A protein surface that mixes oily side chains with charges of both signs poses an awkward chemical problem: a binder must cover the oily parts without stranding a charge away from water. The surface here belonged to a TusA family sulfurtransferase from an unclassified Thiobacillus, and the binder was a nanobody, numbered sequentially along its chain.

Target: MEKKIIDARNSFCPGPLMELIAGMKAAAVGDELEVLSTEKGSASDIPEWINKVGHEVIETREEGGVWHIFVRKLK

Starting nanobody: QVQLVESGGGLVQAGGSLRLSCAASGNISSVYAVGWYRQTPGSQRELVATILIFDGRPAGNTNYVDSVKGRFTISGDNAKNTVYLQMSSLKPEDTAVYYCNLIQLLSETYEVYHYWGQGTQVTVSS

Structure prediction before any mutation:
């Protein structure tokens, strides 16, 4: 299991999810990924996609204008 | 395969309005986002607006380049497989060929595909 950080703070929609998709493609099953985004839409769009596909949303929180979205690749 | 057909371009006076349409056909079940780009001769295509199209969502997130904020509105009609760009308060510098871009996301394979239309000319006279 590895933990990876996807820094998408310089990106606006659909960029943060696209960067997560690229990270997910390279990750192994069981890996955890953290997405950093300054777009509030990422806090709803990324969890929606992760849940729909069948991965795990570990946590979503906002700190200082930055959204932190933690997910785990399940397949 | 996805095919995109833009329409709605034309000649319009400065201060006028146009609505561009981008109709998608083919295998469109996994569309994630649609964007409008524009290009003048001798330049690269530049982003104008994007909208997220996510299955089951009544509205997606939108983004605009600063030069069109407050003047252009992107919207989608999932029932018609069509995205619109409503352009108001048009200026001569908005003159360009406008292209529709569609992003298809195959979630099970993590594959992302980009499709482009042939473009529609918008000409704004002073």

All structures and effects came from computation, and none from experiment. Each step made one or more swaps in the parent, the best design so far, and was compared with it. The first parent had no reliably modelled position on the target.

Under L52G+S107T, in CDR2 and CDR3 respectively, the predicted affinity moved downward. One swap removed a side chain and the other added a methyl group. Neither version settled into a trustworthy pose, so contacts could not explain the drop, and the starting design remained the parent.

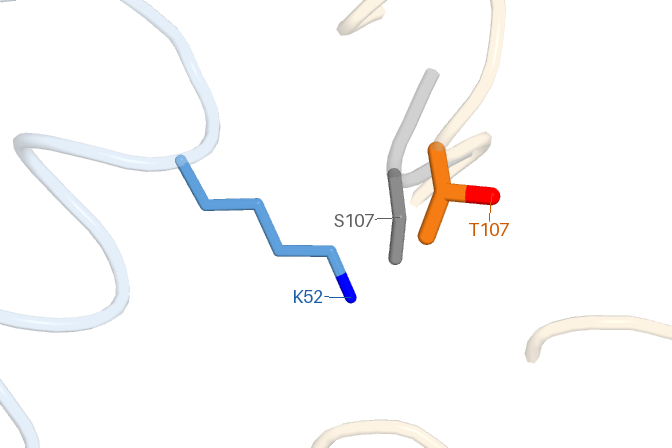
S107T near target K52, with the old binder laid onto the new pose, the old side chain gray, the new one orange and target residues blue. Only one of the repeated predictions is pictured each time, with dashes for its possible hydrogen bonds; a bond that most other predictions lack is treated as absent in the text.

For Q104D, in CDR3, the predicted binding verdict was strongly favorable. The model now placed the nanobody with confidence, yet D104 made no lasting contact with the target. The shorter, charged side chain may have acted indirectly, by shaping the loop. This design became the parent.

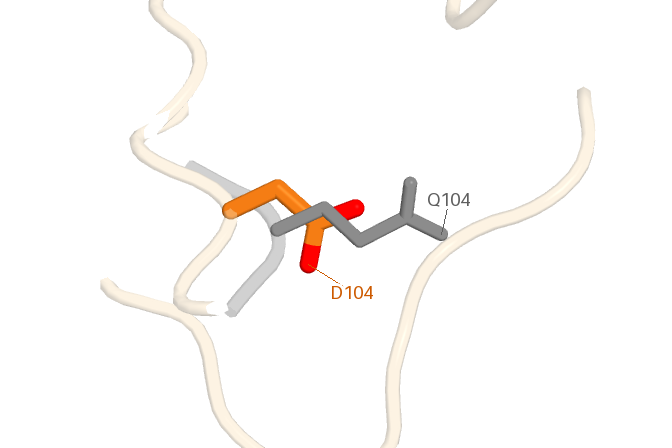
Q104D, with no target residue close enough to draw.

With F54H+L105F, the complex was expected to form far less readily. In the parent, F54 of CDR2 lay against target E48 and W49, and L105 of CDR3 against target L17 and I21. A more polar ring at one site and a bulkier side chain at the other left no dependable pose. Either could have been responsible, and both were discarded.

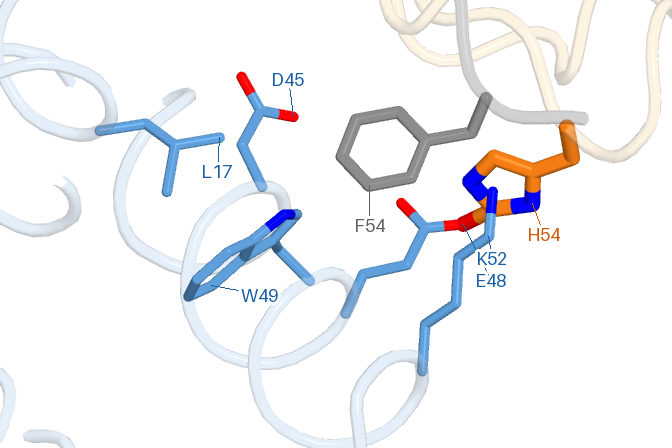
F54H with target L17, D45, E48, W49 and K52.

D55E, in CDR2, was a probable impairment, and a large one. Binder D55 had formed a salt bridge with target K52, whereas the longer glutamate merely rested against it. Binder S30 and V31 also lost hold of that lysine, while Y32 gained contacts with target P14, L17 and W49. Keeping the charge was apparently not enough when its reach changed, and D55 stayed.

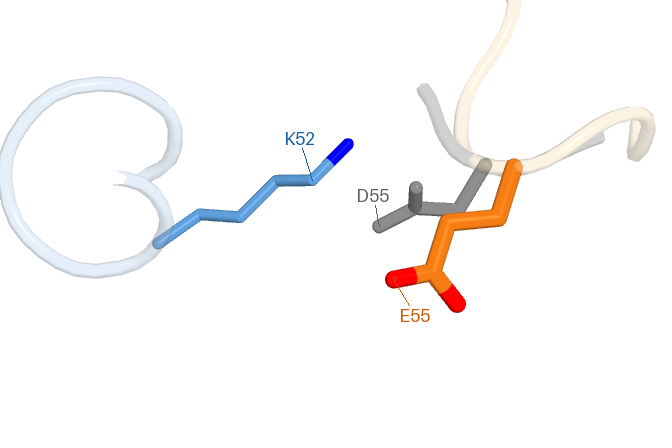
D55E beside target K52.

Under S107G, the modelled affinity moved sharply downward. Binder S107 had packed against target W49 and hydrogen-bonded to it, but glycine only grazed target W49 and V53. Binder T50 also lost its hydrogen bond to the backbone of target C13. Glycine may have loosened CDR3 and let the wider interface shift. The parent was unchanged.

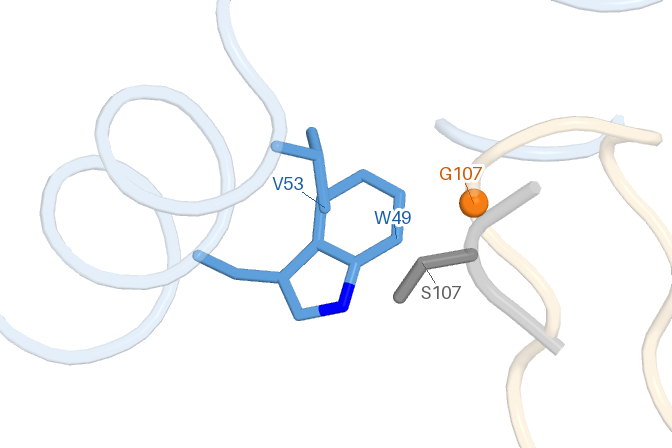
S107G with target W49 and V53.

The computed verdict on T109D, in CDR3, was favorable. Both side chains only brushed target K25, although a negative charge near that lysine may have helped at a distance. The contact changes lay elsewhere: the backbone of binder L105 gained a hydrogen bond to target W49, and binder L106 met target K52, while L105 left target L17. This design became the parent.

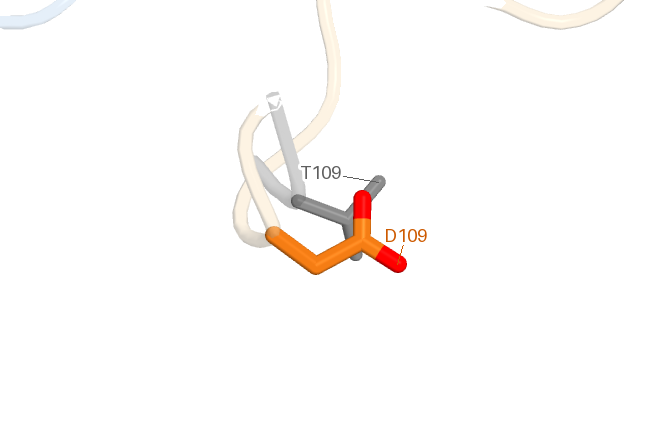
T109D, with no target residue within drawing range.

After V112L, in CDR3, the complex was predicted to form about as readily as before. Valine had touched target I21, and the longer leucine reached target M18 as well. This oily patch had room for the extra carbon, but the added contact brought no clear benefit, so the parent kept valine.

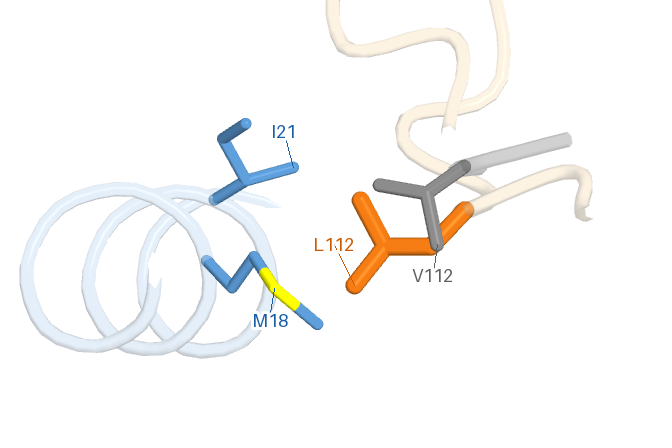
V112L with target M18 and I21.

L105M+D109E came out as a probable severe impairment. Binder L105 had rested on target I21 with its backbone bonded to target W49, while D109 sat at the fringe near target K25. Both swaps looked conservative, giving longer and more flexible side chains of similar chemistry, yet no reliable pose survived. Their effects could not be separated, and neither was kept.

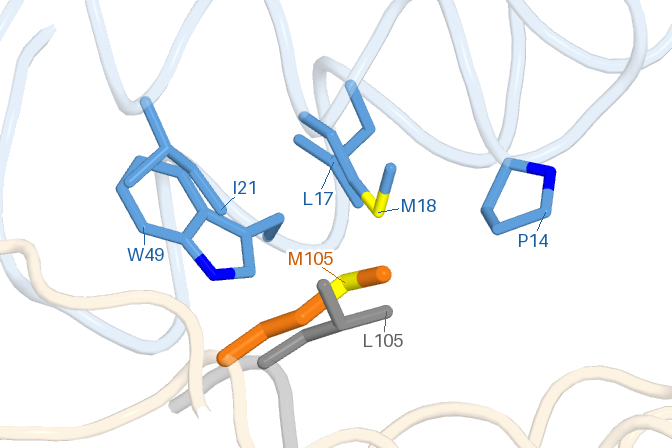
L105M with target P14, L17, M18, I21 and W49.

Under S107R, the predicted affinity fell steeply. In this parent S107 no longer touched the target consistently, and neither did arginine. Farther away, binder L52 lost its contact with target L17. Since glycine had also fared badly, serine perhaps suited the shape of the loop, though the contacts gave no direct explanation. Serine stayed.

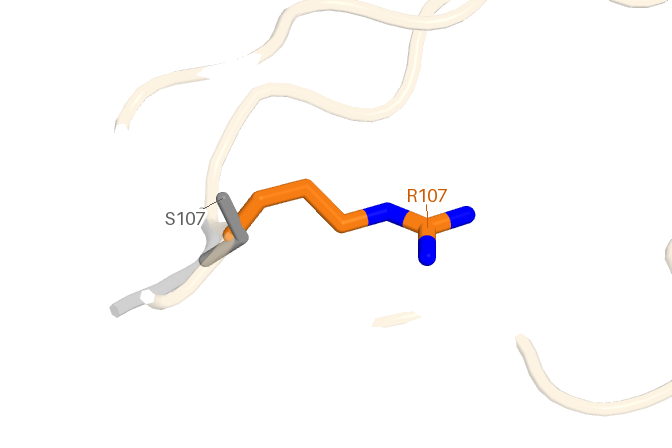
S107R, with no target residue near enough to show.

For A33P+T50G, the modelled verdict was strongly unfavorable. In CDR1, proline packed against target P14 just as alanine had. In CDR2, glycine gave up both threonine's contact with that proline and its hydrogen bond to the backbone of target C13. That loss was a plausible cause, but proline's rigidity could also have mattered. The pair was dropped.

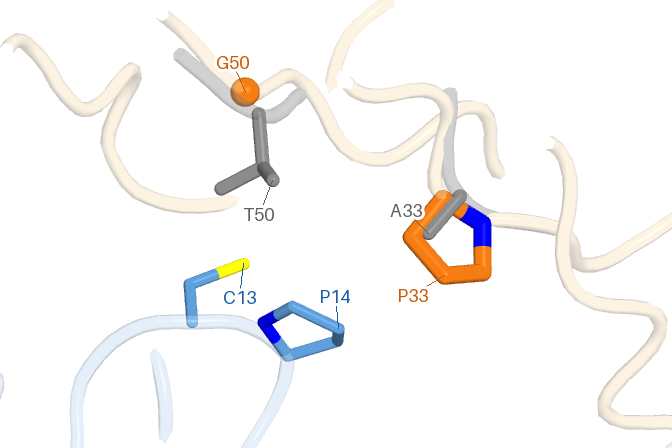
A33P+T50G with target C13 and P14.

With Y110N, in CDR3, the complex was expected to form less readily. The tyrosine had lain among target I21, M24, K25, W49 and K73 and hydrogen-bonded to target H55. Asparagine did little more than skim target K25. It could offer hydrogen bonds, but presumably lacked the reach and broad ring needed here, and the parent kept Y110.

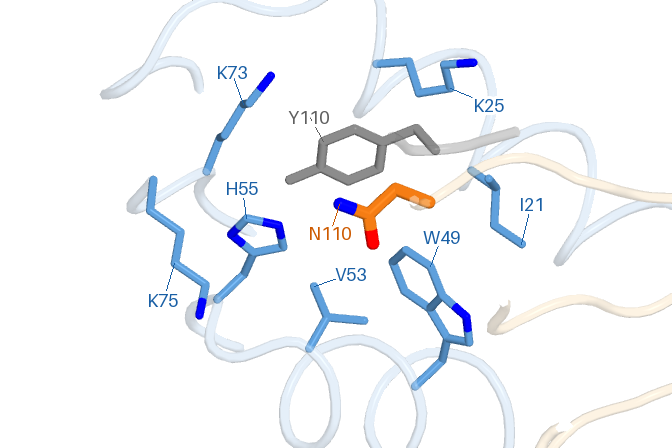
Y110N with target I21, K25, W49, V53, H55, K73 and K75.

L52Y was a probable impairment of large size. Binder L52 had spanned target L17 and D45. Tyrosine kept the latter contact and added a hydrogen bond to target E48, but lost the oily L17, while binder F54 slipped off target D45 and W49. The bulkier ring seemed to disturb its neighbor's packing, at a cost the new bond could not repay. Leucine was retained.

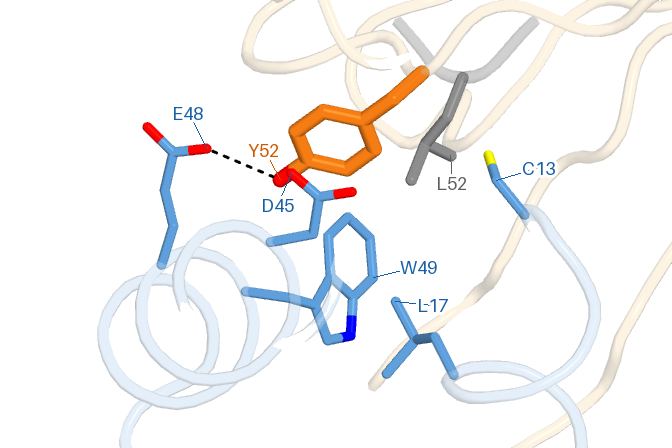
L52Y with target C13, L17, D45, E48 and W49.

Under E111P, in CDR3, the computed affinity moved downward. Proline abolished the salt bridge to target K25, and neighboring binder Y110 lost its contacts with target M24, W49 and H55. The swap likely cost both a charge pair and the backbone shape that presented the tyrosine. It was not carried forward.

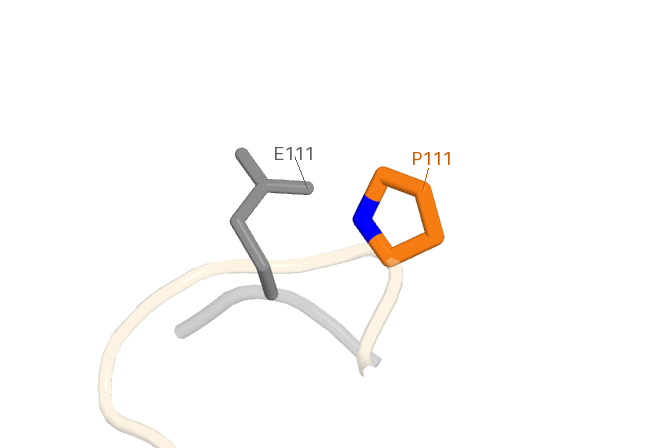
E111P, with the old binder laid onto the new pose and no target residue close enough to draw.

The predicted verdict on F54R was strongly unfavorable. Phenylalanine had covered target D45, E48 and W49. Arginine might seem a natural partner for those acids, but the model could no longer place the binder with confidence. As histidine had also appeared in a design that lost its pose, this spot probably preferred a nonpolar ring. F54 remained.

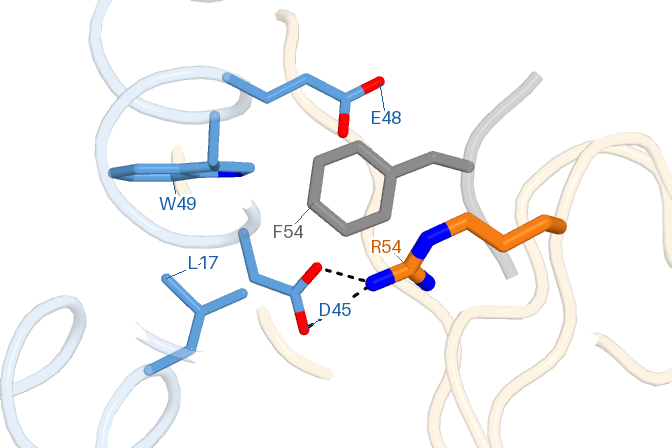
F54R with target L17, D45, E48 and W49.

With S30E+V112L, the complex was predicted to form more readily. In CDR1, S30 had hardly reached target K52, but glutamate formed a salt bridge with it. Binder D55 gave up its own bridge to that lysine, along with an unfavorable approach to target E48. L112 again touched target M18 and I21. Because V112L alone had been neutral, S30E likely supplied the gain, although the swaps may have cooperated. Both entered the new parent.

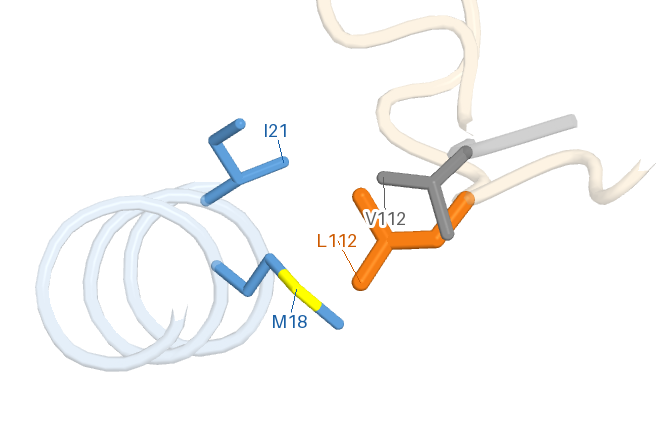
V112L, made together with S30E, beside target M18 and I21.

T50H was a probable impairment. Histidine still packed against target P14 but lost the hydrogen bond to the backbone of target C13, as glycine had. Binder D55 regained its bridge to target K52 without rescuing the design. Threonine's small hydroxyl-bearing side chain appeared well matched to this target loop, and it stayed.

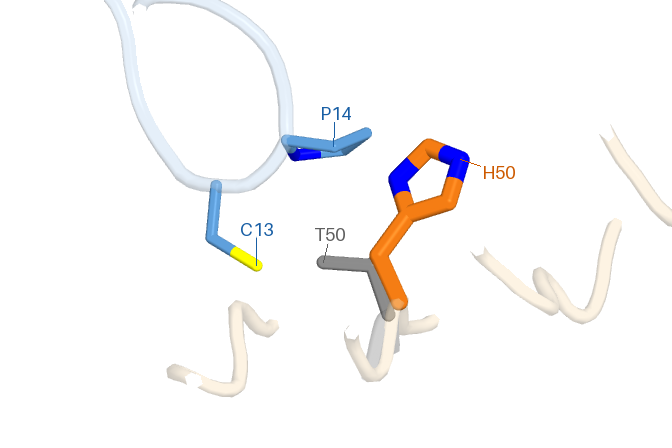
T50H with target C13 and P14.

Under E111D, the predicted affinity barely moved. The shorter aspartate lost glutamate's packing against target K25 but preserved the salt bridge. Set beside the proline result, this suggested that an acid of either length would serve here. The parent kept glutamate.

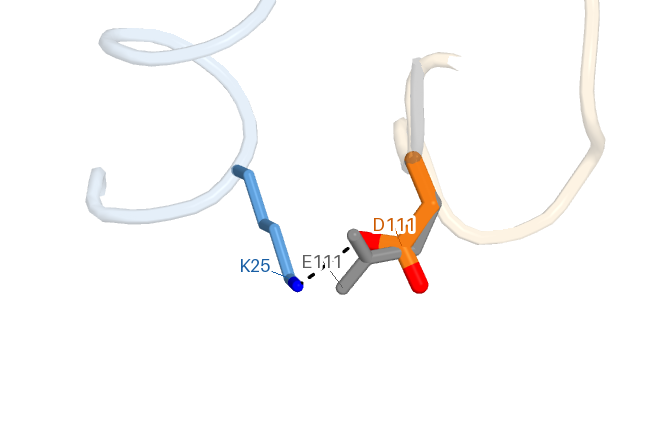
E111D beside target K25.

The best design overall carried S30E+Q104D+T109D+V112L. It had a confidently modelled interface and was predicted to bind far better than the starting nanobody.

Final nanobody: QVQLVESGGGLVQAGGSLRLSCAASGNISEVYAVGWYRQTPGSQRELVATILIFDGRPAGNTNYVDSVKGRFTISGDNAKNTVYLQMSSLKPEDTAVYYCNLIDLLSEDYELYHYWGQGTQVTVSS

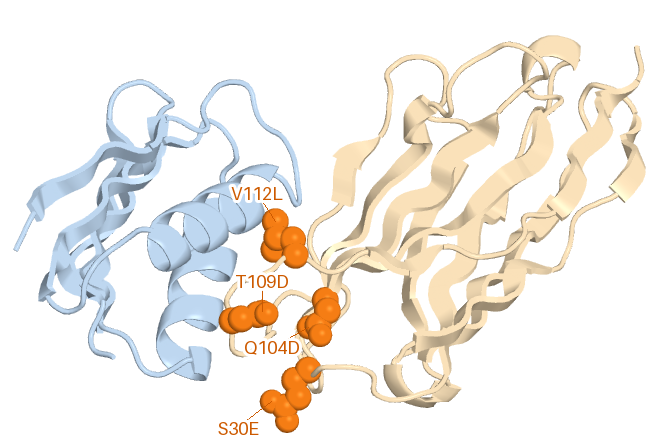
The whole final complex, with the target pale blue, the binder pale orange and side chains that differ from the start as orange spheres.

For this target, the predictions favored nonpolar side chains of well-matched size over the exposed helical surface. Binder L52 covered target L17, F54 lay across target D45, E48 and W49, and I103, L105 and L112 shared the patch at target M18 and I21, with valine serving equally well at binder position 112. A tyrosine at binder position 110 reached from target I21 to H55, and a threonine at position 50 bonded to the backbone of target C13.

Around that core, the predictions favored complementary charges: glutamate at binder position 30 for target K52, and either acid at 111 for target K25. Binder R57 paired with target E48, though it was never varied. Aspartates at binder positions 104 and 109 and serine at 107 were also preferred, despite little or no direct contact in the final model.

The models argued against enlarging binder L52 to tyrosine, shrinking Y110 to asparagine, putting a positive charge at 54, lengthening D55, replacing T50 or S107, or placing proline at 111. In these predictions, a new hydrogen bond or a matching charge did not make up for disturbed packing.